The target is an antibiotic biosynthesis monooxygenase from the Pseudomonas aeruginosa group: MPALNPASHVVSIRARRGQSQLLGQRLHALALLGRAVPGCLRYEVSQAGEDADLWLIHSAWSDEDALLAHLCGEAQRVFAEVLWQALAATLEIEERIL

The starting design is a 70-residue minibinder: QTYSVNMSFEFESDDGTESRLEIIEKIIEKIEEFEKQIEENKDNPKMSRAVKRLRARLRNIAGAFIKPAQ

Backbone model:
Amino acid sequence: MPALNPASHVVSIRARRGQSQLLGQRLHALALLGRAVPGCLRYEVSQAGEDADLWLIHSAWSDEDALLAHLCGEAQRVFAEVLWQALAATLEIEERIL
Amino acid sequence: QTYSVNMSFEFESDDGTESRLEIIEKIIEKIEEFEKQIEENKDNPKMSRAVKRLRARLRNIAGAFIKPAQ
């Protein structure tokens, strides 16, 4: 029997100097893709308070397979483009399965 | 009962010209680290599945990175 395991997915991306606006545009496009995926419970993109270069993505999913379908779909091109265009100085990802 | 898996990348070129080869090498190194973790955790199905998921994500990113927009 398949088991449903709720999951959360947190991404922290620090933009390179001068790239924060373009990075934000890419991340907001990512959020639209994620919110359309069945099983997405929440998908938020925000900048950290006083640090305009630090972007935070928080998403919550009904199960880990839904999260995987999102990440292996068109979302991967967004992350690849962020890296390819040198928009990010750091990229940190945490997945938590409850 | 709660499991978490993390990964991080840092791109430290001061002039912003870090080569795409250097980026892909970092992705490949992380994939190799995950392959070791999968073998080390073969007796822990939840952890090995979580690591396999992250490895699959990195493989997909590397593939998309090598083939830029059509």

The site has two parts. A target strand, running from A89 to I97, pairs with the binder's first strand through backbone hydrogen bonds. Beside it lies a helical surface, where the target's L71, F79, A80, L83 and W84 offer nonpolar contact to the binder's two helices. Around these, the target's R16, E64 and E95 form salt bridges with the binder. All structures and effects here are computed, not measured, and come from comparing predicted interfaces. Each mutant carries substitutions in the binder and is compared with the working design, the best sequence up to that point.

The R20K and L54K mutant shows reduced predicted binding. In the starting design, R20 rests against the target's W84, and L54 against the target's E95. The mutant cannot be placed on the target reliably, so its contacts do not reveal which lysine is responsible. Neither is kept.

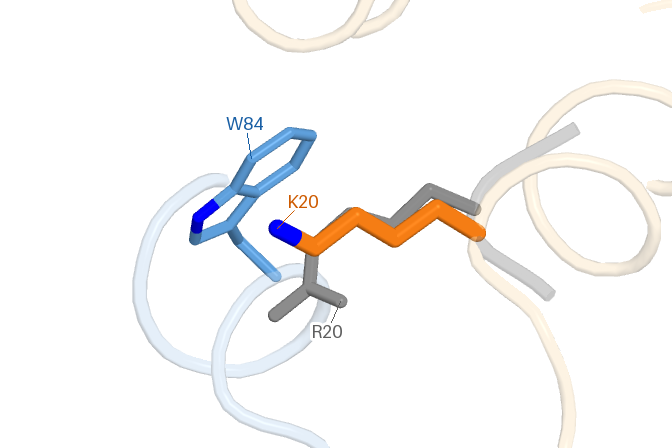
R20K beside the target's W84, with the old side chain gray, the new one orange and target residues blue. Each close-up shows one of several predicted models, with close polar atoms joined by dashes; the description keeps to bonds found in a majority of the models.

The binder with F11E and R57F is predicted to outbind the working design, and replaces it. In the second helix, R57 hydrogen-bonds to the target's H9 and touches L71; phenylalanine gives up that bond and settles among the target's L71, F79 and I93. On the strand, F11E loses contact with the target's L83 and a backbone bond to A89. An aromatic ring in nonpolar surroundings plausibly outweighs this loss, although the two effects are not separated.

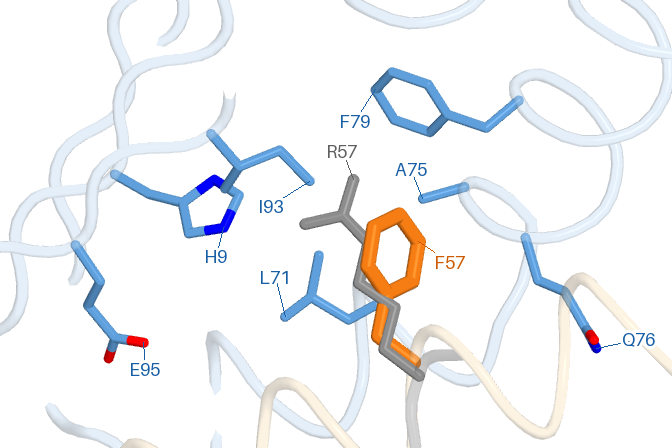
R57F among the target's H9, L71, F79 and I93.

Taken alone, I61R is expected to make binding far weaker. Isoleucine at this second-helix position lies against the target's F79 and A80, whereas the arginine mutant has no dependable modelled placement. A long, charged side chain probably fits this nonpolar patch poorly, and isoleucine stays.

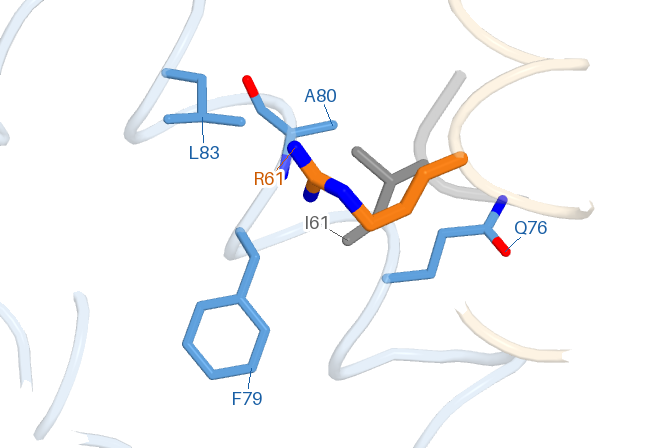
I61R with the target's Q76, F79, A80 and L83.

A64R is favorable for predicted binding and is carried forward. One helical turn beyond position 61, alanine only grazes the target's A80. Arginine extends along the target's Q76, R77 and A80 and hydrogen-bonds to Q76, while the binder's F57 adds contact with the target's A75 and Q76. This position appears to offer both room for a long side chain and a polar partner.

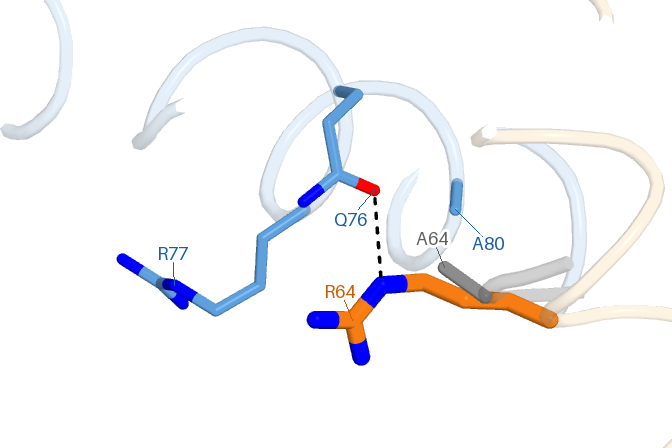
A64R with the target's Q76, R77 and A80.

The model suggests that L54E with P68A leaves affinity higher than before, and both join the working design. L54 makes only glancing contacts at this stage, while glutamate hydrogen-bonds to the target's H9, despite the like charge of the target's E95 nearby. At the end of the same helix, P68 has no consistent partner, but alanine meets the target's W84. Either substitution, or both, could supply the gain.

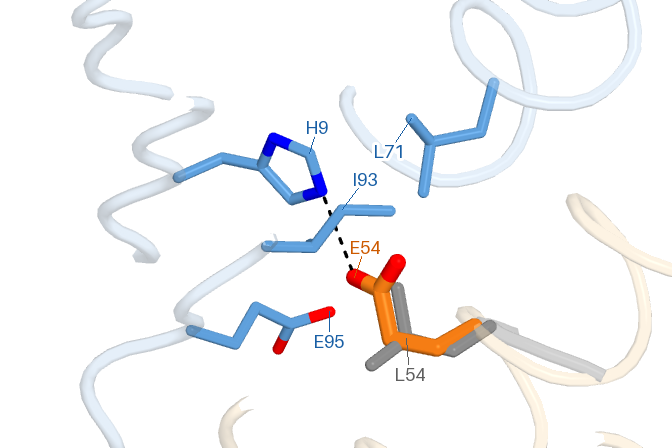
L54E with the target's H9, L71, I93 and E95.

The N6G and I61E mutant shows greatly reduced predicted binding and is discarded. In the working design, N6 touches the target's E92, and I61 the target's Q76 and A80; the mutant adopts no trustworthy arrangement. Glycine may loosen the strand, and glutamate may be costly to bury, but their shares of the loss are unknown.

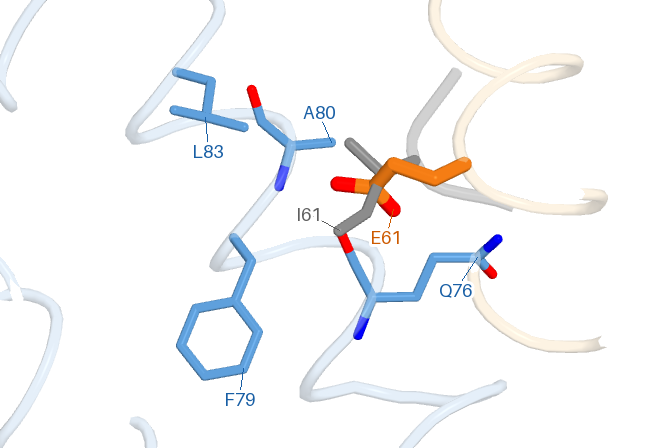
I61E with the target's Q76, F79, A80 and L83.

The binder with F65L roughly matches the working design in predicted affinity. Phenylalanine, in the second helix, covers the target's L83 and W84, while leucine covers A80 and W84. One hydrophobic side chain seems able to stand in for another here. With no clear gain, F65 remains.

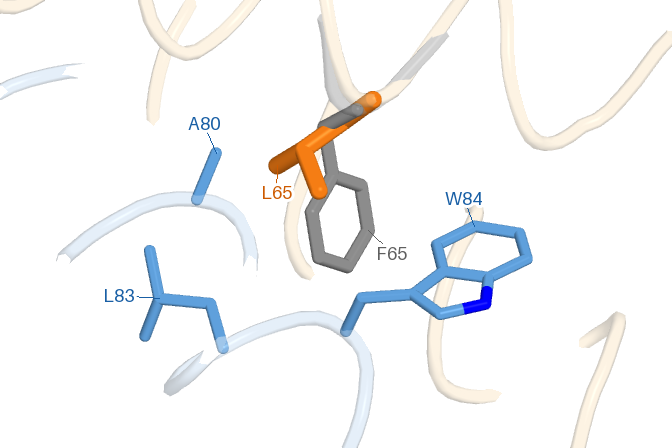
F65L with the target's A80, L83 and W84.

On its own, I61F gives a mutant predicted to bind far less tightly, so it is set aside. Where isoleucine meets the target's Q76 and A80, phenylalanine reaches F79, A80 and L83 and makes a backbone hydrogen bond with Q76. However, the binder's first helix loses the hydrogen bonds from S19 and R20, along with the contact between I23 and the target's L83. The larger ring may crowd that helix away, so hydrophobicity alone does not seem sufficient at position 61.

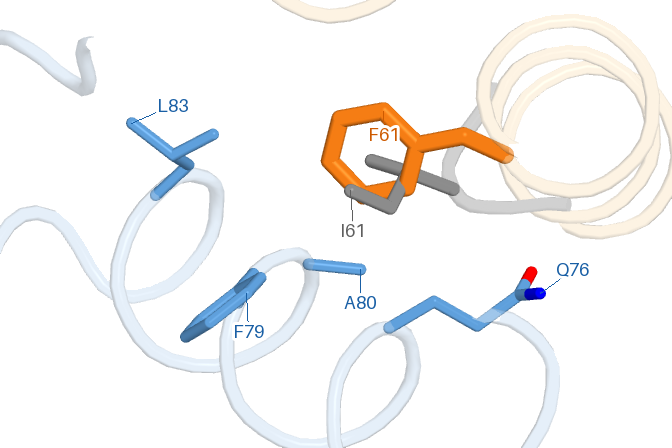
I61F with the target's Q76, F79, A80 and L83.

I23V with F65Y is about neutral for predicted binding, and neither is adopted. Valine in the first helix still reaches the target's L83, and tyrosine lies against the target's L83 and W84 as phenylalanine does. These conservative substitutions preserve the nonpolar contacts, which probably explains the similar result.

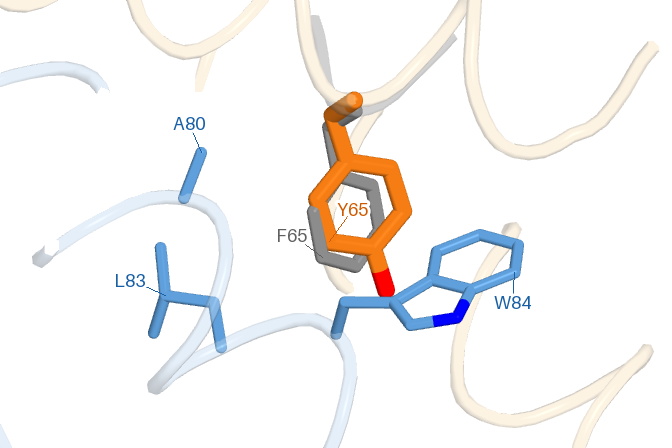
F65Y with the target's A80, L83 and W84.

The model suggests that F57K with I61H leaves affinity far lower than before, and both are dropped. F57 is surrounded by the target's L71, A75, Q76, F79 and I93, while I61 sits on the target's Q76 and A80. No reliable complex emerges for the mutant. Polar side chains on successive helical turns likely disrupt this largely hydrophobic contact.

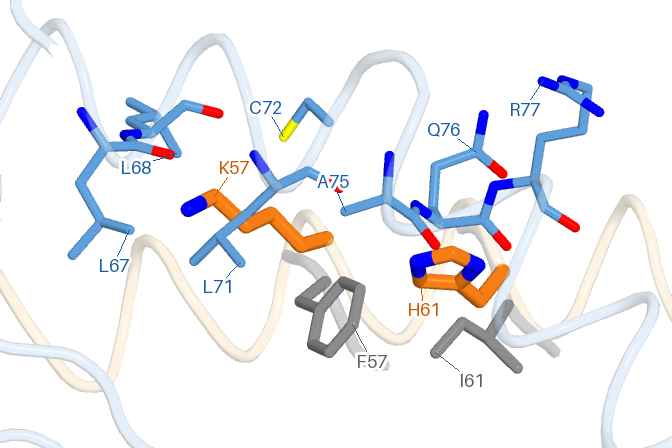
F57K and I61H, with the mutant laid onto the earlier design's pose, near the target's L71, C72, A75 and Q76.

The binder with S19L is predicted to outbind the working design and takes its place. Serine, in the first helix, hydrogen-bonds to the target's R16, whereas leucine merely brushes R16 and A86. These local contacts do not explain the gain. It may be indirect, since leucine favors helices, and the binder's M47 and E54 now meet the target's I97 and I93, respectively.

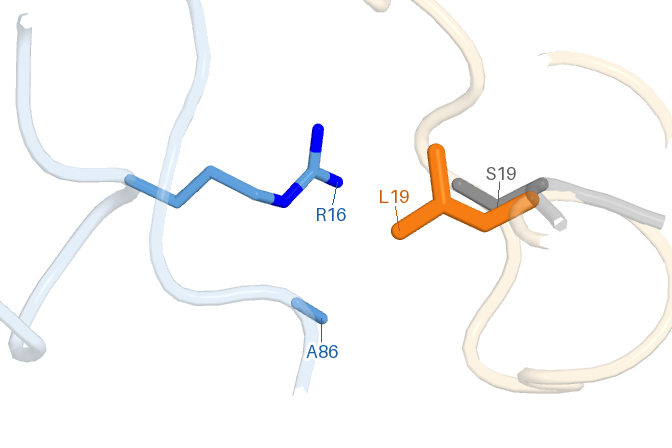
S19L with the target's R16 and A86.

The V5N and A68I mutant shows much weaker predicted binding and is not kept. In the working design, V5 pairs with the target's I93 through the backbone and also rests against it; asparagine holds no consistent contact. The binder shifts, and its Q1, Y3 and M7 lose their backbone bonds to the target strand. Position 68 still touches the target's W84, which points toward V5N as the cause without proving it.

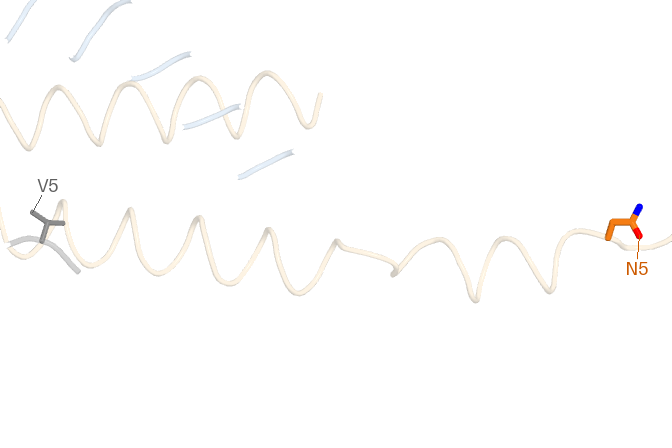
V5N, with the old binder laid onto the new pose and no target residue close enough to be drawn.

Taken together, I23L and I61L are expected to make binding less tight, so both isoleucines stay. L23 keeps the contact with the target's L83 and adds W84, and L61 retains the target's Q76 and A80. Farther away, the binder's Q1 and Y3 lose their backbone bonds to the target. Altered side-chain branching may change how the binder sits, although the local contacts show no obvious defect.

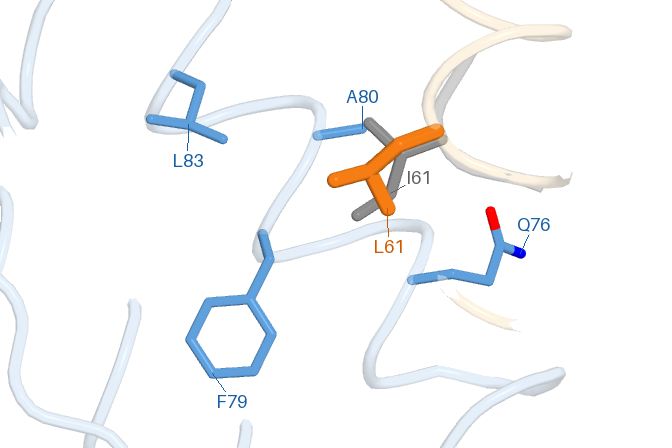
I61L with the target's Q76, F79, A80 and L83.

F9W is approximately neutral for computed binding. Both rings touch the target's L83, and both residues pair with its A89. Tryptophan adds hydrogen bonding to the target backbone at A88 and A89, but a bond to the target's R16 disappears, as does the binder's M7 side-chain contact with the target's L91. Gains and losses seem to cancel, and F9 is retained.

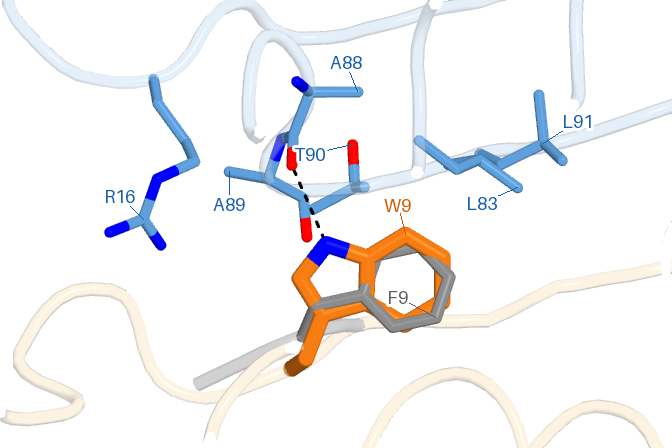
F9W with the target's R16, L83, A88, A89 and L91.

The model suggests that R20Y with R64T leaves affinity lower than before, so the working design stands. Tyrosine preserves both the contact and the hydrogen bond that R20 makes with the target's W84. Threonine hydrogen-bonds to the target's Q76 and touches A80, but lacks arginine's reach to R77. The binder's R53 also loses its packing against the target's E64. The shorter side chain at 64 is a plausible cause, though it is not tested alone.

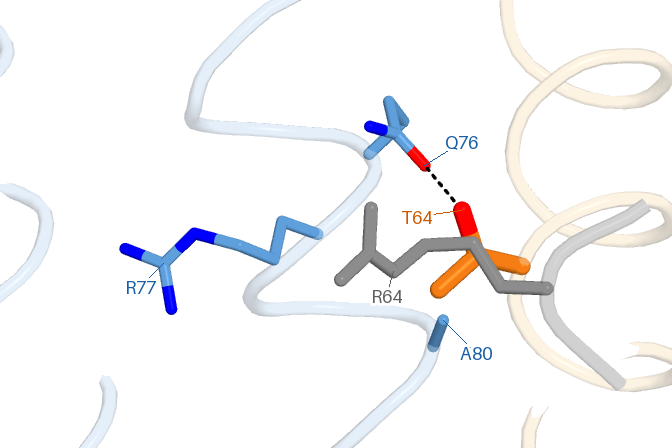
R64T with the target's Q76, R77 and A80.

The M7I and F65L mutant shows essentially unchanged predicted binding and is not carried forward. Isoleucine keeps methionine's backbone bond to the target's L91 but loses the side-chain contact. Leucine covers the target's A80, L83 and W84, just as F65 now does, again suggesting that position 65 need not be aromatic.

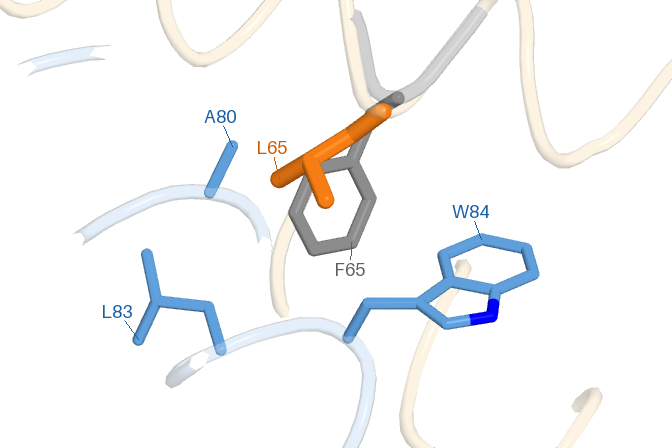
F65L with the target's A80, L83 and W84.

The binder with E11F and G16L outbinds the working design in the prediction, and both substitutions are adopted. E11 makes a backbone hydrogen bond with the target's R16; phenylalanine instead lies against the target's L83 and pairs with A89. In the first helix, G16 has no steady partner, and leucine only skims the target's W84 and A86. The strand pairing moves by two residues, back to its starting register, with the binder's Y3 opposite the target's I97 and V5 opposite the target's E95. F11 may anchor this alignment, although L16 could also contribute by stabilizing its helix.

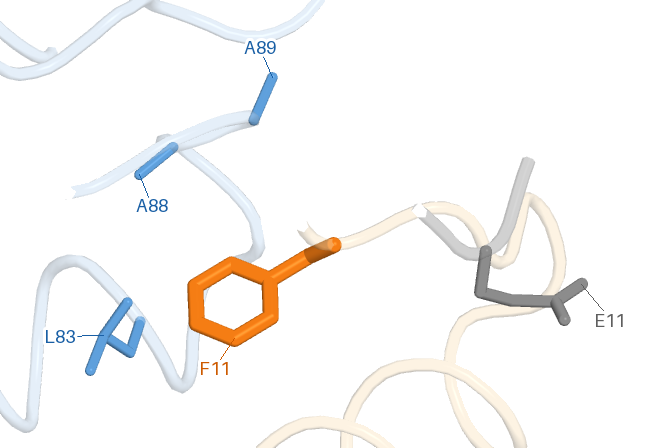
E11F, with the old binder laid onto the new pose, beside the target's L83, A88 and A89.

Taken together, N6P and N60Y give a mutant that, by prediction, may well bind as tightly as the working design. Proline loosens the contact that N6 makes with the target's E94, while tyrosine in the second helix keeps the target's Q76 and adds C72. The changes may offset each other or simply matter little. Neither is kept.

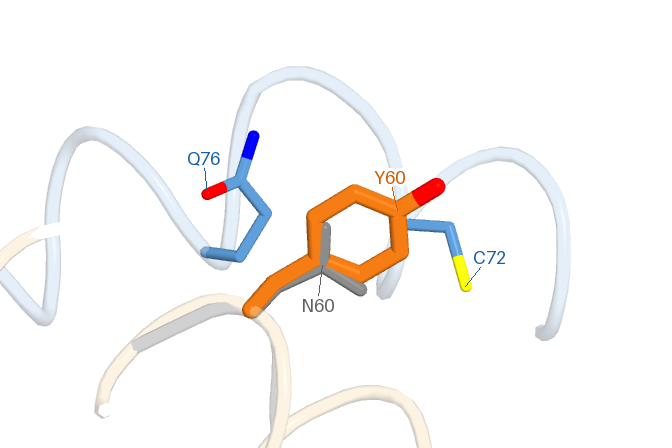
N60Y with the target's C72 and Q76.

The best design overall carries G16L, S19L, L54E, R57F, A64R and P68A, with phenylalanine restored at position 11. Its interface is modelled with confidence, and its predicted binding is far better than that of the start.

Its sequence is: QTYSVNMSFEFESDDLTELRLEIIEKIIEKIEEFEKQIEENKDNPKMSRAVKRERAFLRNIAGRFIKAAQ

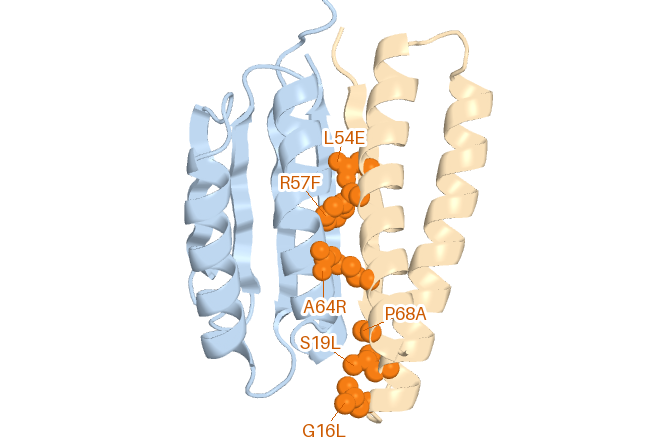
The whole final complex, with the target pale blue, the binder pale orange and side chains that differ from the start as orange spheres.

For this target, the predictions favor a binder that pairs with the exposed strand and covers the neighboring nonpolar surface. Binder positions 3, 5, 7, 9 and 11 carry the backbone pairing and suit hydrophobic, strand-forming residues, with F11 reaching the target's L83. In the second helix, the preferred combination is an aromatic ring at 57, against the target's L71, F79 and I93, and isoleucine at 61, against the target's Q76 and A80. Binder positions 23 and 65 cover the target's L83 and W84 and tolerate some variety among largely nonpolar side chains, and leucine is preferred to serine at 19.

Polar residues are favored around this core: the binder's E54 by the target's H9, R64 along the target's Q76 and R77, R20 at the target's W84, and R49 and R53 by the target's E64. The predictions argue most clearly against charge or extra bulk at 61, where every mutant tried falls behind. On the less direct evidence of paired substitutions, they also discourage lysine at 57, asparagine at 5 and a short side chain at 64.